# An antibody Fv against an Arthrobacter DUF6993 protein

The target is a DUF6993 domain-containing protein from Arthrobacter, possibly just one domain of it: MAARVKTSLTALGNTTKSPNRGQMMQAMLSAGAVKNTVEVSIDKTPTGLAVDAIQSAARVAKECVIGQVRDGKAAVTVLPVLATDLCFVGDQH

The starting antibody Fv: VH: EVKLQESGGGLVQPGGSLKLSCATSGFTFSDSFMYWVRQTPEKRLEWVAYILPDGSFTYYPDTVKGRFTISRDNAKNTLYLQMSRLKSEDTAMYYCARDEFFTDFEYWGQGTTVTVSS VL: DIVLTQSPSSLSASLGDTITITCHASQNIAFYLSWYQQKPGNIPKLLIYKAKRLQTGVPSRFSGSGSGTGFTLTISSLQPEDIATYYCQQEGTYPLTFGGGTKLEIK

Computed backbone of the complex, before any changes:
Amino acid sequence: MAARVKTSLTALGNTTKSPNRGQMMQAMLSAGAVKNTVEVSIDKTPTGLAVDAIQSAARVAKECVIGQVRDGKAAVTVLPVLATDLCFVGDQH
Amino acid sequence: EVKLQESGGGLVQPGGSLKLSCATSGFTFSDSFMYWVRQTPEKRLEWVAYILPDGSFTYYPDTVKGRFTISRDNAKNTLYLQMSRLKSEDTAMYYCARDEFFTDFEYWGQGTTVTVSS
Amino acid sequence: DIVLTQSPSSLSASLGDTITITCHASQNIAFYLSWYQQKPGNIPKLLIYKAKRLQTGVPSRFSGSGSGTGFTLTISSLQPEDIATYYCQQEGTYPLTFGGGTKLEIK
């Protein structure tokens, strides 16, 4: 999973410096993540300011494959699920 | 109003081919995930194909992989399922279904019947 | 592939009863389970997703519970319109798979 996510987000970053939530979701699904296991972070702070980079995660067992694209550069890490059994704080469905 | 209309079903012999169509209206087709789901005469439900909004990724279970091809024409708001090397176990009612990112709504068409019989 | 086993395969109950239907997954699927209702002659309708979240417009007499490998759909205060076949579906792993269904009849 992590390698496929890295490949997909790298390809996305080559065409888009700061992908939106829909582009991040589609890249995760192109990597073979199951739609309902994917979480995408918010695109604005509670005060309406744009976030620096949107993150996406695919849950695999008790782990989260987390990715982002910042300035066209993809980064992927694997972390355990949170105490809420989710990948991100606050449900972003 | 969201509408999905399947067509192209019929009677076909084993080894034959059919192409199903799903005409859509009442939503932005190019933003939607699209699926084909079938229901057998025994009333079992099976996912058979899945496609991203831009068509860049498709998924098939092993039961149909290599025989079925899902595709879409976003300019015509139409989903397709090309079925080849049909088997008797492919006999079913075939539904197209629509889902979107970030929403709870799922919509199904009324189905088209495929019968594979010698 | 994840096999979902529903119990019972059929059920007969009286109006106003509370009934339960179970779904067992062959592997841990966390909370990625949905319940569908299919009335005779109709298409399937989503009732519950993520094990316990009611879909918009579904009466509160429907409820879901469970996680991991064991899941339950509960229908309280059975109504005549609840005559249907009920399916569980897992959405945690591809391919997406359905249970074999539970046919509910009201006597």
């Amino acid at each position: 999973m992590a390698a496929r996510v890295k490949t997909s987000l790298t390809a996305l970053g080559n065409t888009t410096k700061s992908p939106n939530r829909g582009q991040m979701m589609q890249a995760m699904l192109s990597a073979g993540a199951v739609k309902n296991t994917v979480e995408v972070s918010i695109d604005k702070t509670p005060t309406g300011l744009a976030v620096d980079a949107i993150q996406s995660a695919a849950r695999v067992a008790k782990e989260c494959v987390i990715g982002q694209v910042r300035d066209g550069k993809a980064a992927v890490t694997v972390l355990p699920v949170l105490a809420t059994d989710l990948c991100f704080v606050g449900d972003q469905h | 109003e969201v509408k999905l209309q399947e067509s192209g079903g019929g009677l076909v012999q084993p080894g034959g081919s059919l192409k199903l169509s799903c005409a859509t209206s009442g939503f932005t087709f190019s933003d939607s995930f699209m699926y084909w789901v079938r229901q057998t005469p025994e009333k079992r439900l099976e996912w058979v194909a899945y496609i991203l909004p831009d068509g860049s990724f498709t998924y098939y279970p092993d039961t149909v992989k290599g025989r079925f091809t899902i595709s879409r024409d976003n300019a015509k708001n139409t989903l397709y399922l090309q079925m080849s090397r049909l088997k008797s176990e492919d006999t079913a009612m075939y539904y197209c279904a629509r889902d979107e990112f970030f929403t709870d709504f799922e919509y199904w068409g009324q189905g088209t019947t495929v019968t594979v019989s010698s | 592939d994840i096999v979902l086993t529903q119990s019972p395969s059929s059920l007969s109950a009286s109006l106003g009863d509370t009934i339960t239907i179970t779904c067992h997954a062959s592997q841990n699927i966390a909370f990625y389970l949905s319940w569908y209702q299919q009335k005779p002659g109709n298409i399937p309708k989503l009732l519950i997703y993520k094990a316990k979240r009611l879909q918009t417009g579904v009466p509160s007499r429907f409820s879901g519970s469970g996680s991991g490998t064991g899941f339950t759909l509960t229908i309280s205060s059975l109504q005549p319109e609840d005559i249907a076949t009920y399916y569980c579906q897992q959405e945690g792993t591809y391919p997406l798979t359905f249970g074999g269904g539970t046919k509910l009849e009201i006597k």

Binder residues are marked HC for heavy chain or LC for light chain, and unmarked residues belong to the target. Numbering runs sequentially along each chain, not by an antibody scheme. Structures and outcomes alike are computed, not measured, with each change judged by how a model rates the predicted interface.

The site includes a helix carrying R21, G22, M25, Q26, L29 and S30, a loop from G32 to V34, and a helical turn with K35, N36 and T37. Strand residues V40 and R59 and loop residues D85, L86 and H93 complete it. At the start, the heavy chain covers the helix and K35, while the light chain meets V34, N36, T37, R59, D85 and L86. Each step makes substitutions in the running best and is compared with it.

## The heavy chain around the helix and K35

What happens with HC D31E + HC D104P? The pair scores below the starting design and is dropped. Neither aspartate, in CDR-H1 and CDR-H3 respectively, has a steady target contact, yet the model cannot place the variant with confidence. Proline restricts the backbone and might distort CDR-H3, but its effect cannot be separated from the glutamate's.

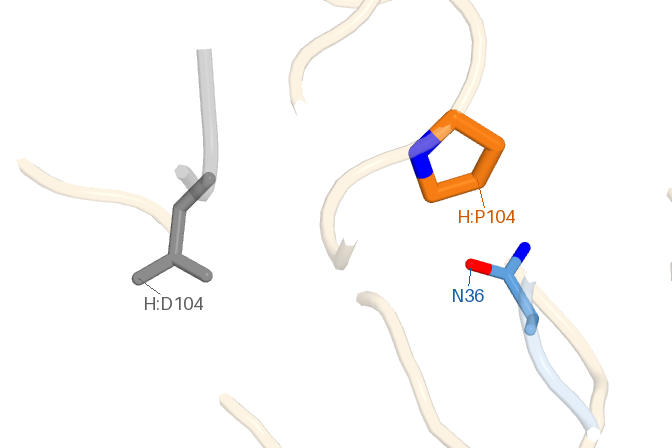
HC D104P near target N36, laid onto the earlier design's pose, with the old side chain gray, the new one orange and target residues blue. In every panel, a dashed line is a polar contact in that particular model; some don't hold up in repeat predictions, and the text doesn't count them.

How does HC D99E, a longer acid in CDR-H3, fare? It scores about level with the starting design, which stays. Both aspartate and glutamate lie against K35 and form a salt bridge with it, although HC F101 loses touch with Q26 in the variant. The flexible lysine can probably accommodate either length.

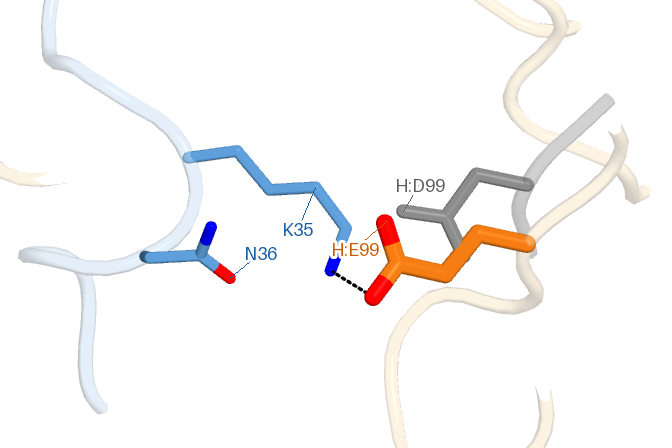
HC D99E beside target K35 and N36.

What does HC F102E do in the same loop? It is predicted to weaken binding and is not kept. The phenylalanine rests against R21, G22, M25, V40 and H93, whereas the glutamate variant has no reliable placement. An acid could in principle pair with R21, but it is probably a poor replacement for a broad ring against methionine and valine.

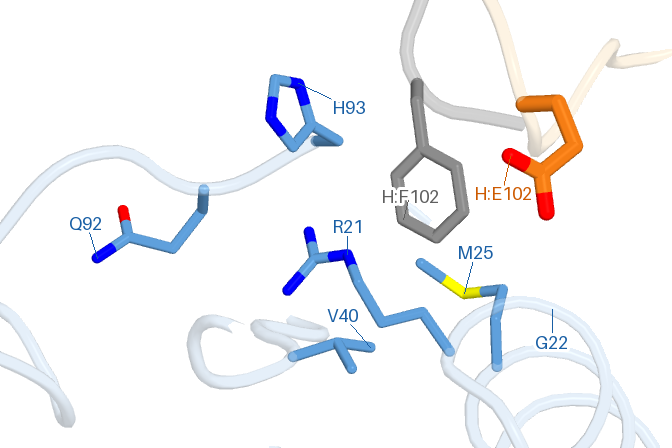
HC F102E among target R21, G22, M25, V40 and H93.

And HC Y35K, in CDR-H1? The variant is inferior by the score, so tyrosine stays. HC Y35 has no consistent target contact and the new complex is uncertain, so contacts do not explain the result. Lysine may disturb packing beneath the loops or bring positive charge too near target K35.

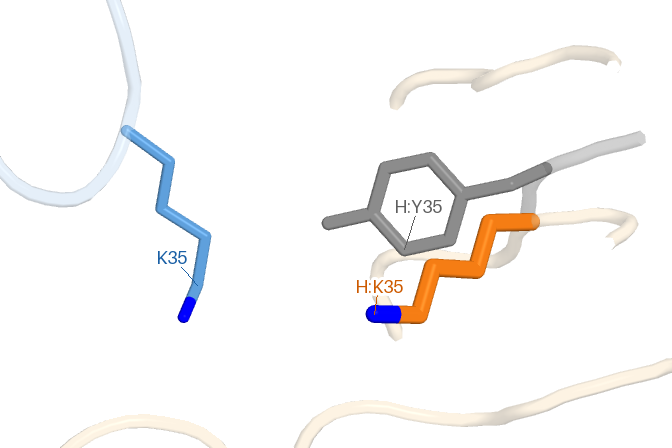
HC Y35K near target K35.

What comes of HC S32G + HC L52I? The pair is predicted to strengthen binding and becomes the running best. HC position 32, in CDR-H1, makes no steady contact before or after. In CDR-H2, leucine touches Q26, L29 and S30, and isoleucine keeps the last two.

Nearby, HC S56 gains a hydrogen bond to S30 and HC F33 reaches M25. HC F101 picks up V38 while leaving G22 and Q26, and HC F102 leaves V40. A flexible glycine or isoleucine's branch near the backbone could let the loops settle differently, but neither can take the credit alone.

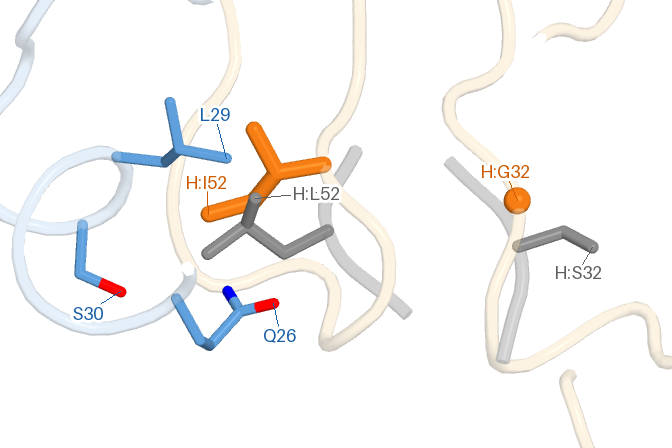
HC S32G + HC L52I, with target Q26, L29 and S30.

## CDR-L1 and the heavy-chain residues around L29

How does the model respond to LC F31E + LC Y32H? It rates the design far less likely to bind, and both substitutions are discarded. In CDR-L1, LC F31 lies against D85 and L86, and LC Y32 against N36, T37 and R59. The variant cannot be positioned with confidence. Glutamate may be repelled by D85, and histidine offers less surface than tyrosine, so either could contribute.

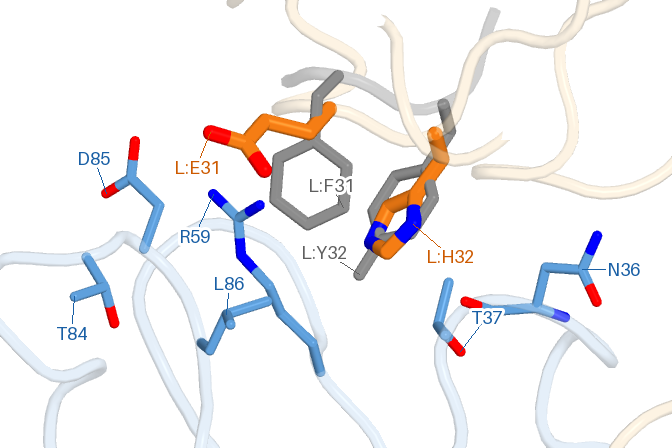
LC F31E + LC Y32H facing target N36, T37, R59, D85 and L86.

What about HC F33L, in CDR-H1? It scores above the running best and is carried forward. Leucine keeps the ring's contacts with L29 and K35 but gives up M25. The backbone of HC E100 gains a hydrogen bond to K35, and HC F101 returns to G22 and Q26, leaving V38, V40 and H93. A smaller hydrophobic side chain seems to give CDR-H3 room to settle against the helix.

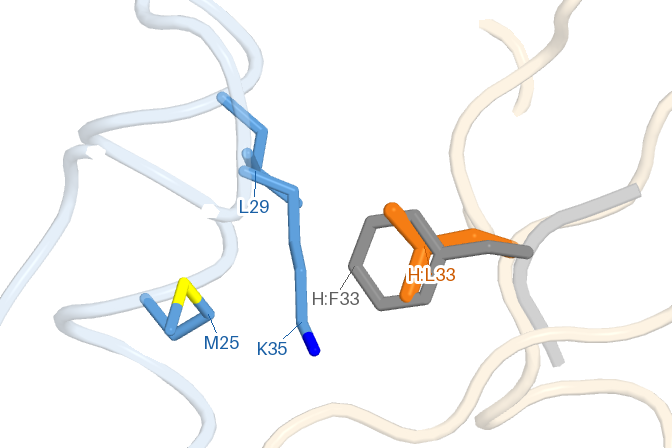
HC F33L beside target M25, L29 and K35.

Where does HC I52K + LC F31Q lead? It scores far below the running best and is set aside. The isoleucine meets L29 and S30, and the phenylalanine D85 and L86; with both replaced, the model finds no convincing arrangement. Two hydrophobic contact residues turn polar at once, which plausibly explains the drop without showing which matters more.

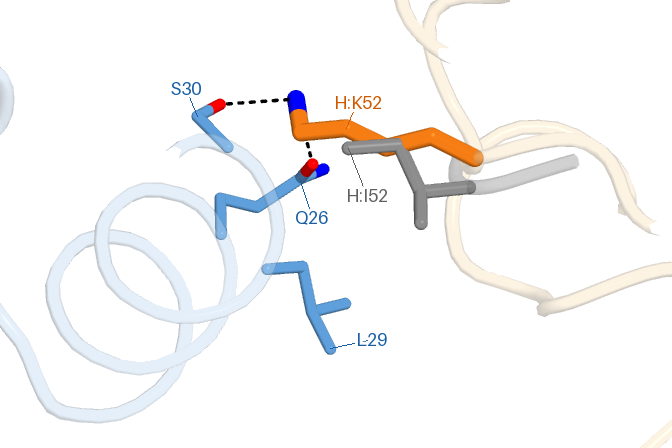
HC I52K near target Q26, L29 and S30.

What is the effect of HC I52L + HC F101L? The design is less likely to bind, by the model, and is not adopted. The restored HC L52 still touches L29 and S30. In CDR-H3, however, HC F101 spans G22, M25, Q26 and L29, while leucine reaches only M25. The hydrogen bonds from HC D54 to Q26 and HC S56 to S30 disappear, as does HC F57's contact with G32. Poorer coverage of the helix is a likely cause, and both substitutions may share in it.

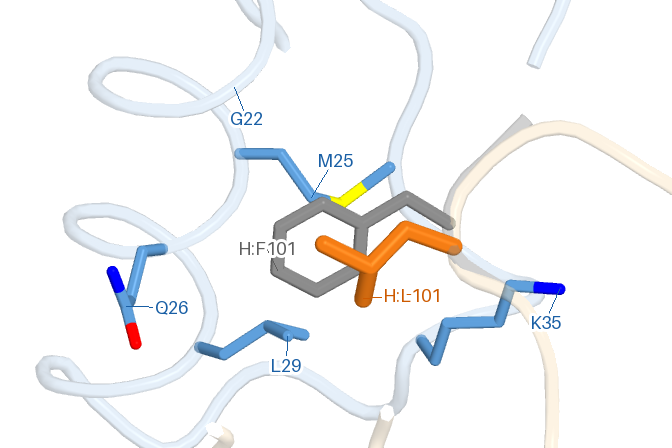
HC F101L with target G22, M25, Q26 and L29.

## The CDR3 loops at V34 and M25

How does LC Y94V, in CDR-L3, compare? It is inferior by the score, and tyrosine remains. The ring lies against V34, which valine only grazes. Across the interface, HC D99 adds packing against K35, but HC F101 loses G22 and Q26. Valine is hydrophobic but appears too short to span the gap.

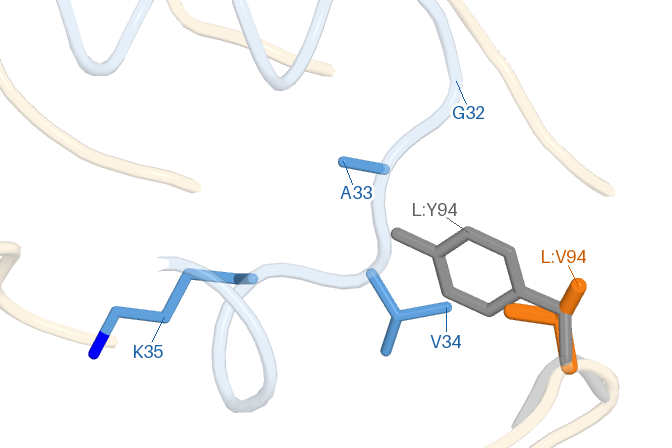
LC Y94V beside target G32, A33, V34 and K35.

What if HC F101H changes the type of ring? This is predicted to weaken binding greatly, so phenylalanine is retained. Its contacts run along G22, M25, Q26 and L29, while the histidine variant yields no trustworthy complex. A smaller, more polar ring probably suits the nonpolar surface of M25 and L29 poorly.

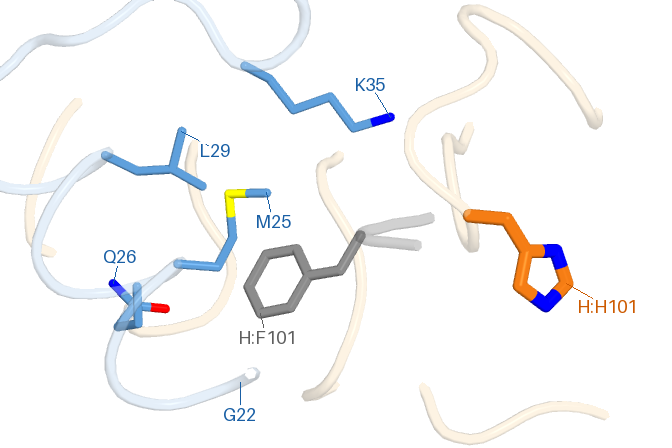
HC F101H laid onto the earlier design's pose, with target G22, M25, Q26 and L29.

And HC F102M, next door? It scores below the running best and is dropped. Methionine keeps R21 and M25 but lacks phenylalanine's contacts with G22, V40 and H93, and the backbone hydrogen bond from HC E100 to K35 is lost. Together with the glutamate step, this suggests that the ring's breadth matters as well as its hydrophobicity.

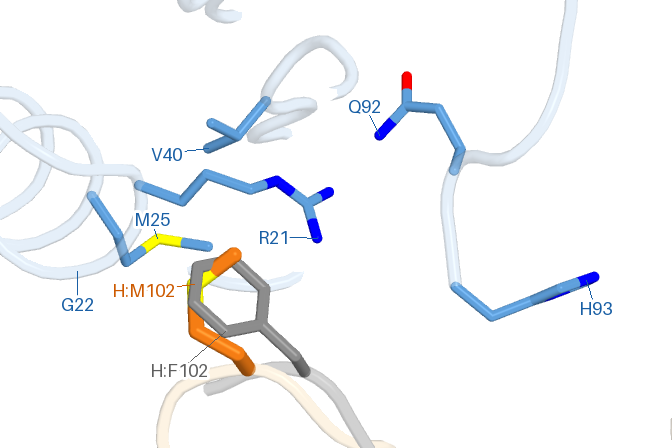
HC F102M among target R21, G22, M25, V40 and H93.

## From the helix to K35 and N36

What does HC I52M do in CDR-H2? The variant is far inferior by the score, and isoleucine stays. Contact at this position shifts from L29 and S30 to Q26 and L29. HC D54 loses both its hydrogen bond and its packing with Q26, and HC S56 loses its bond to S30, though HC D99 adds packing against K35. The longer, unbranched side chain may push the loop out of register with the helix.

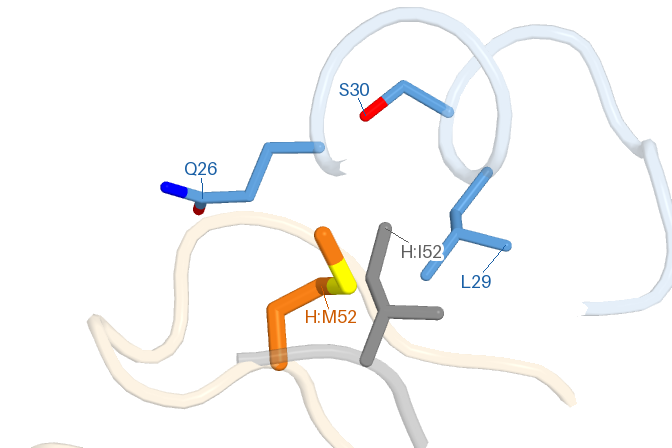
HC I52M against target Q26, L29 and S30.

How does an acid fare in CDR-H1, with HC L33E? It is predicted to weaken binding and is not kept. Leucine touches both L29 and K35, whereas glutamate touches only K35 and forms no salt bridge. HC F101 also leaves G22 and Q26. Covering L29 seems more useful here than offering the lysine another negative charge.

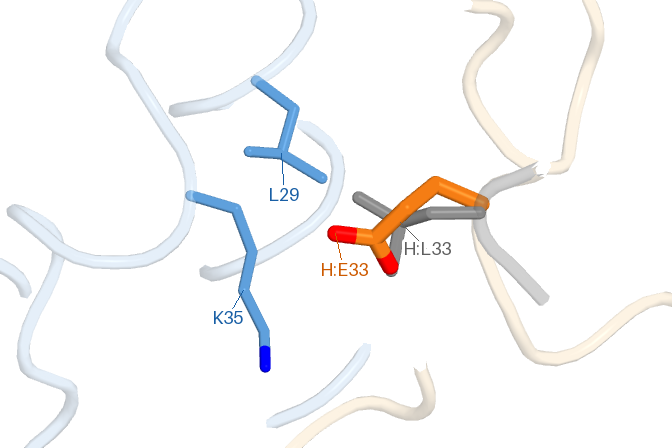
HC L33E with target L29 and K35.

What follows from HC T103A, in CDR-H3? The design is far less likely to bind, by the model, so threonine is kept. HC T103 only brushes K35, yet the alanine variant has no dependable placement. So slight a contact does not explain the size of the drop; threonine may instead help hold the loop's shape.

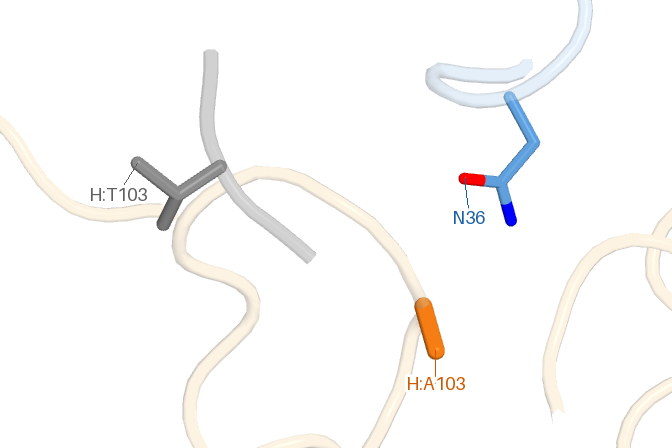
HC T103A laid onto the earlier design's pose, near target N36.

What happens with LC E91V, in CDR-L3? It is superior by the score and becomes the running best. Glutamate both touches N36 and hydrogen-bonds to it, while valine keeps only the packing. LC Y94 gains a hydrogen bond to the backbone of A33. Burying a charge costs favorable contact with water, so the glutamate's bond may not repay that cost, and compact valine may let the loop fit more closely.

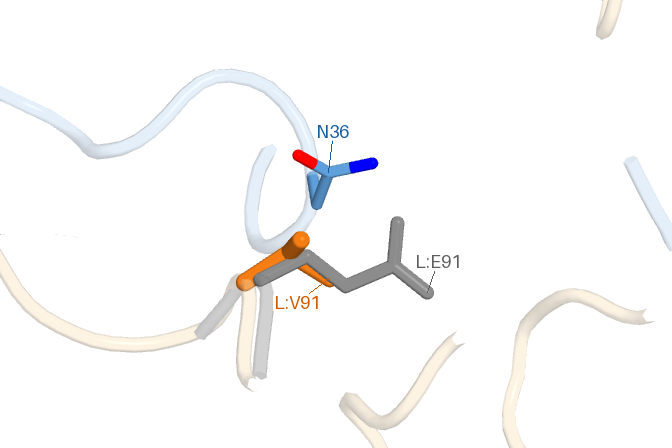
LC E91V beside target N36.

## The whole interface

The overall best carries HC S32G + HC F33L + HC L52I + LC E91V. It scores far above the start, and its predicted interface is moderately confident.

Its sequence: VH: EVKLQESGGGLVQPGGSLKLSCATSGFTFSDGLMYWVRQTPEKRLEWVAYIIPDGSFTYYPDTVKGRFTISRDNAKNTLYLQMSRLKSEDTAMYYCARDEFFTDFEYWGQGTTVTVSS VL: DIVLTQSPSSLSASLGDTITITCHASQNIAFYLSWYQQKPGNIPKLLIYKAKRLQTGVPSRFSGSGSGTGFTLTISSLQPEDIATYYCQQVGTYPLTFGGGTKLEIK

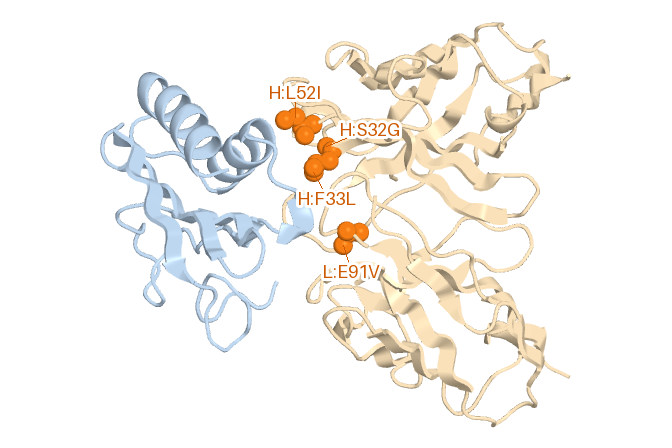
The final complex, with the target pale blue, the binder pale orange and side chains that differ from the start as orange spheres.

Against this target, the predictions favor phenylalanines at HC 101 and HC 102 to cover the helix around M25. Beside L29 they favor compact hydrophobic side chains: leucine at HC 33 and isoleucine at HC 52, the latter introduced together with HC G32. Polar contacts surround this patch, with HC D54 bonding to Q26, HC S56 to S30 and the HC E100 backbone to K35. Either acid at HC 99 supplies the salt bridge to K35.

On the light chain, the model prefers valine to glutamate at LC 91 beside N36, and tyrosine at LC 94 to reach V34. It also favors keeping the aromatic LC F31 and LC Y32, though the evidence there comes only from paired substitutions.

The predictions argue against acids at HC 33 and HC 102, histidine at HC 101, and flexible methionine at HC 52 or HC 102. They also favor keeping HC Y35 and HC T103, which seem to matter despite having little direct contact with the target.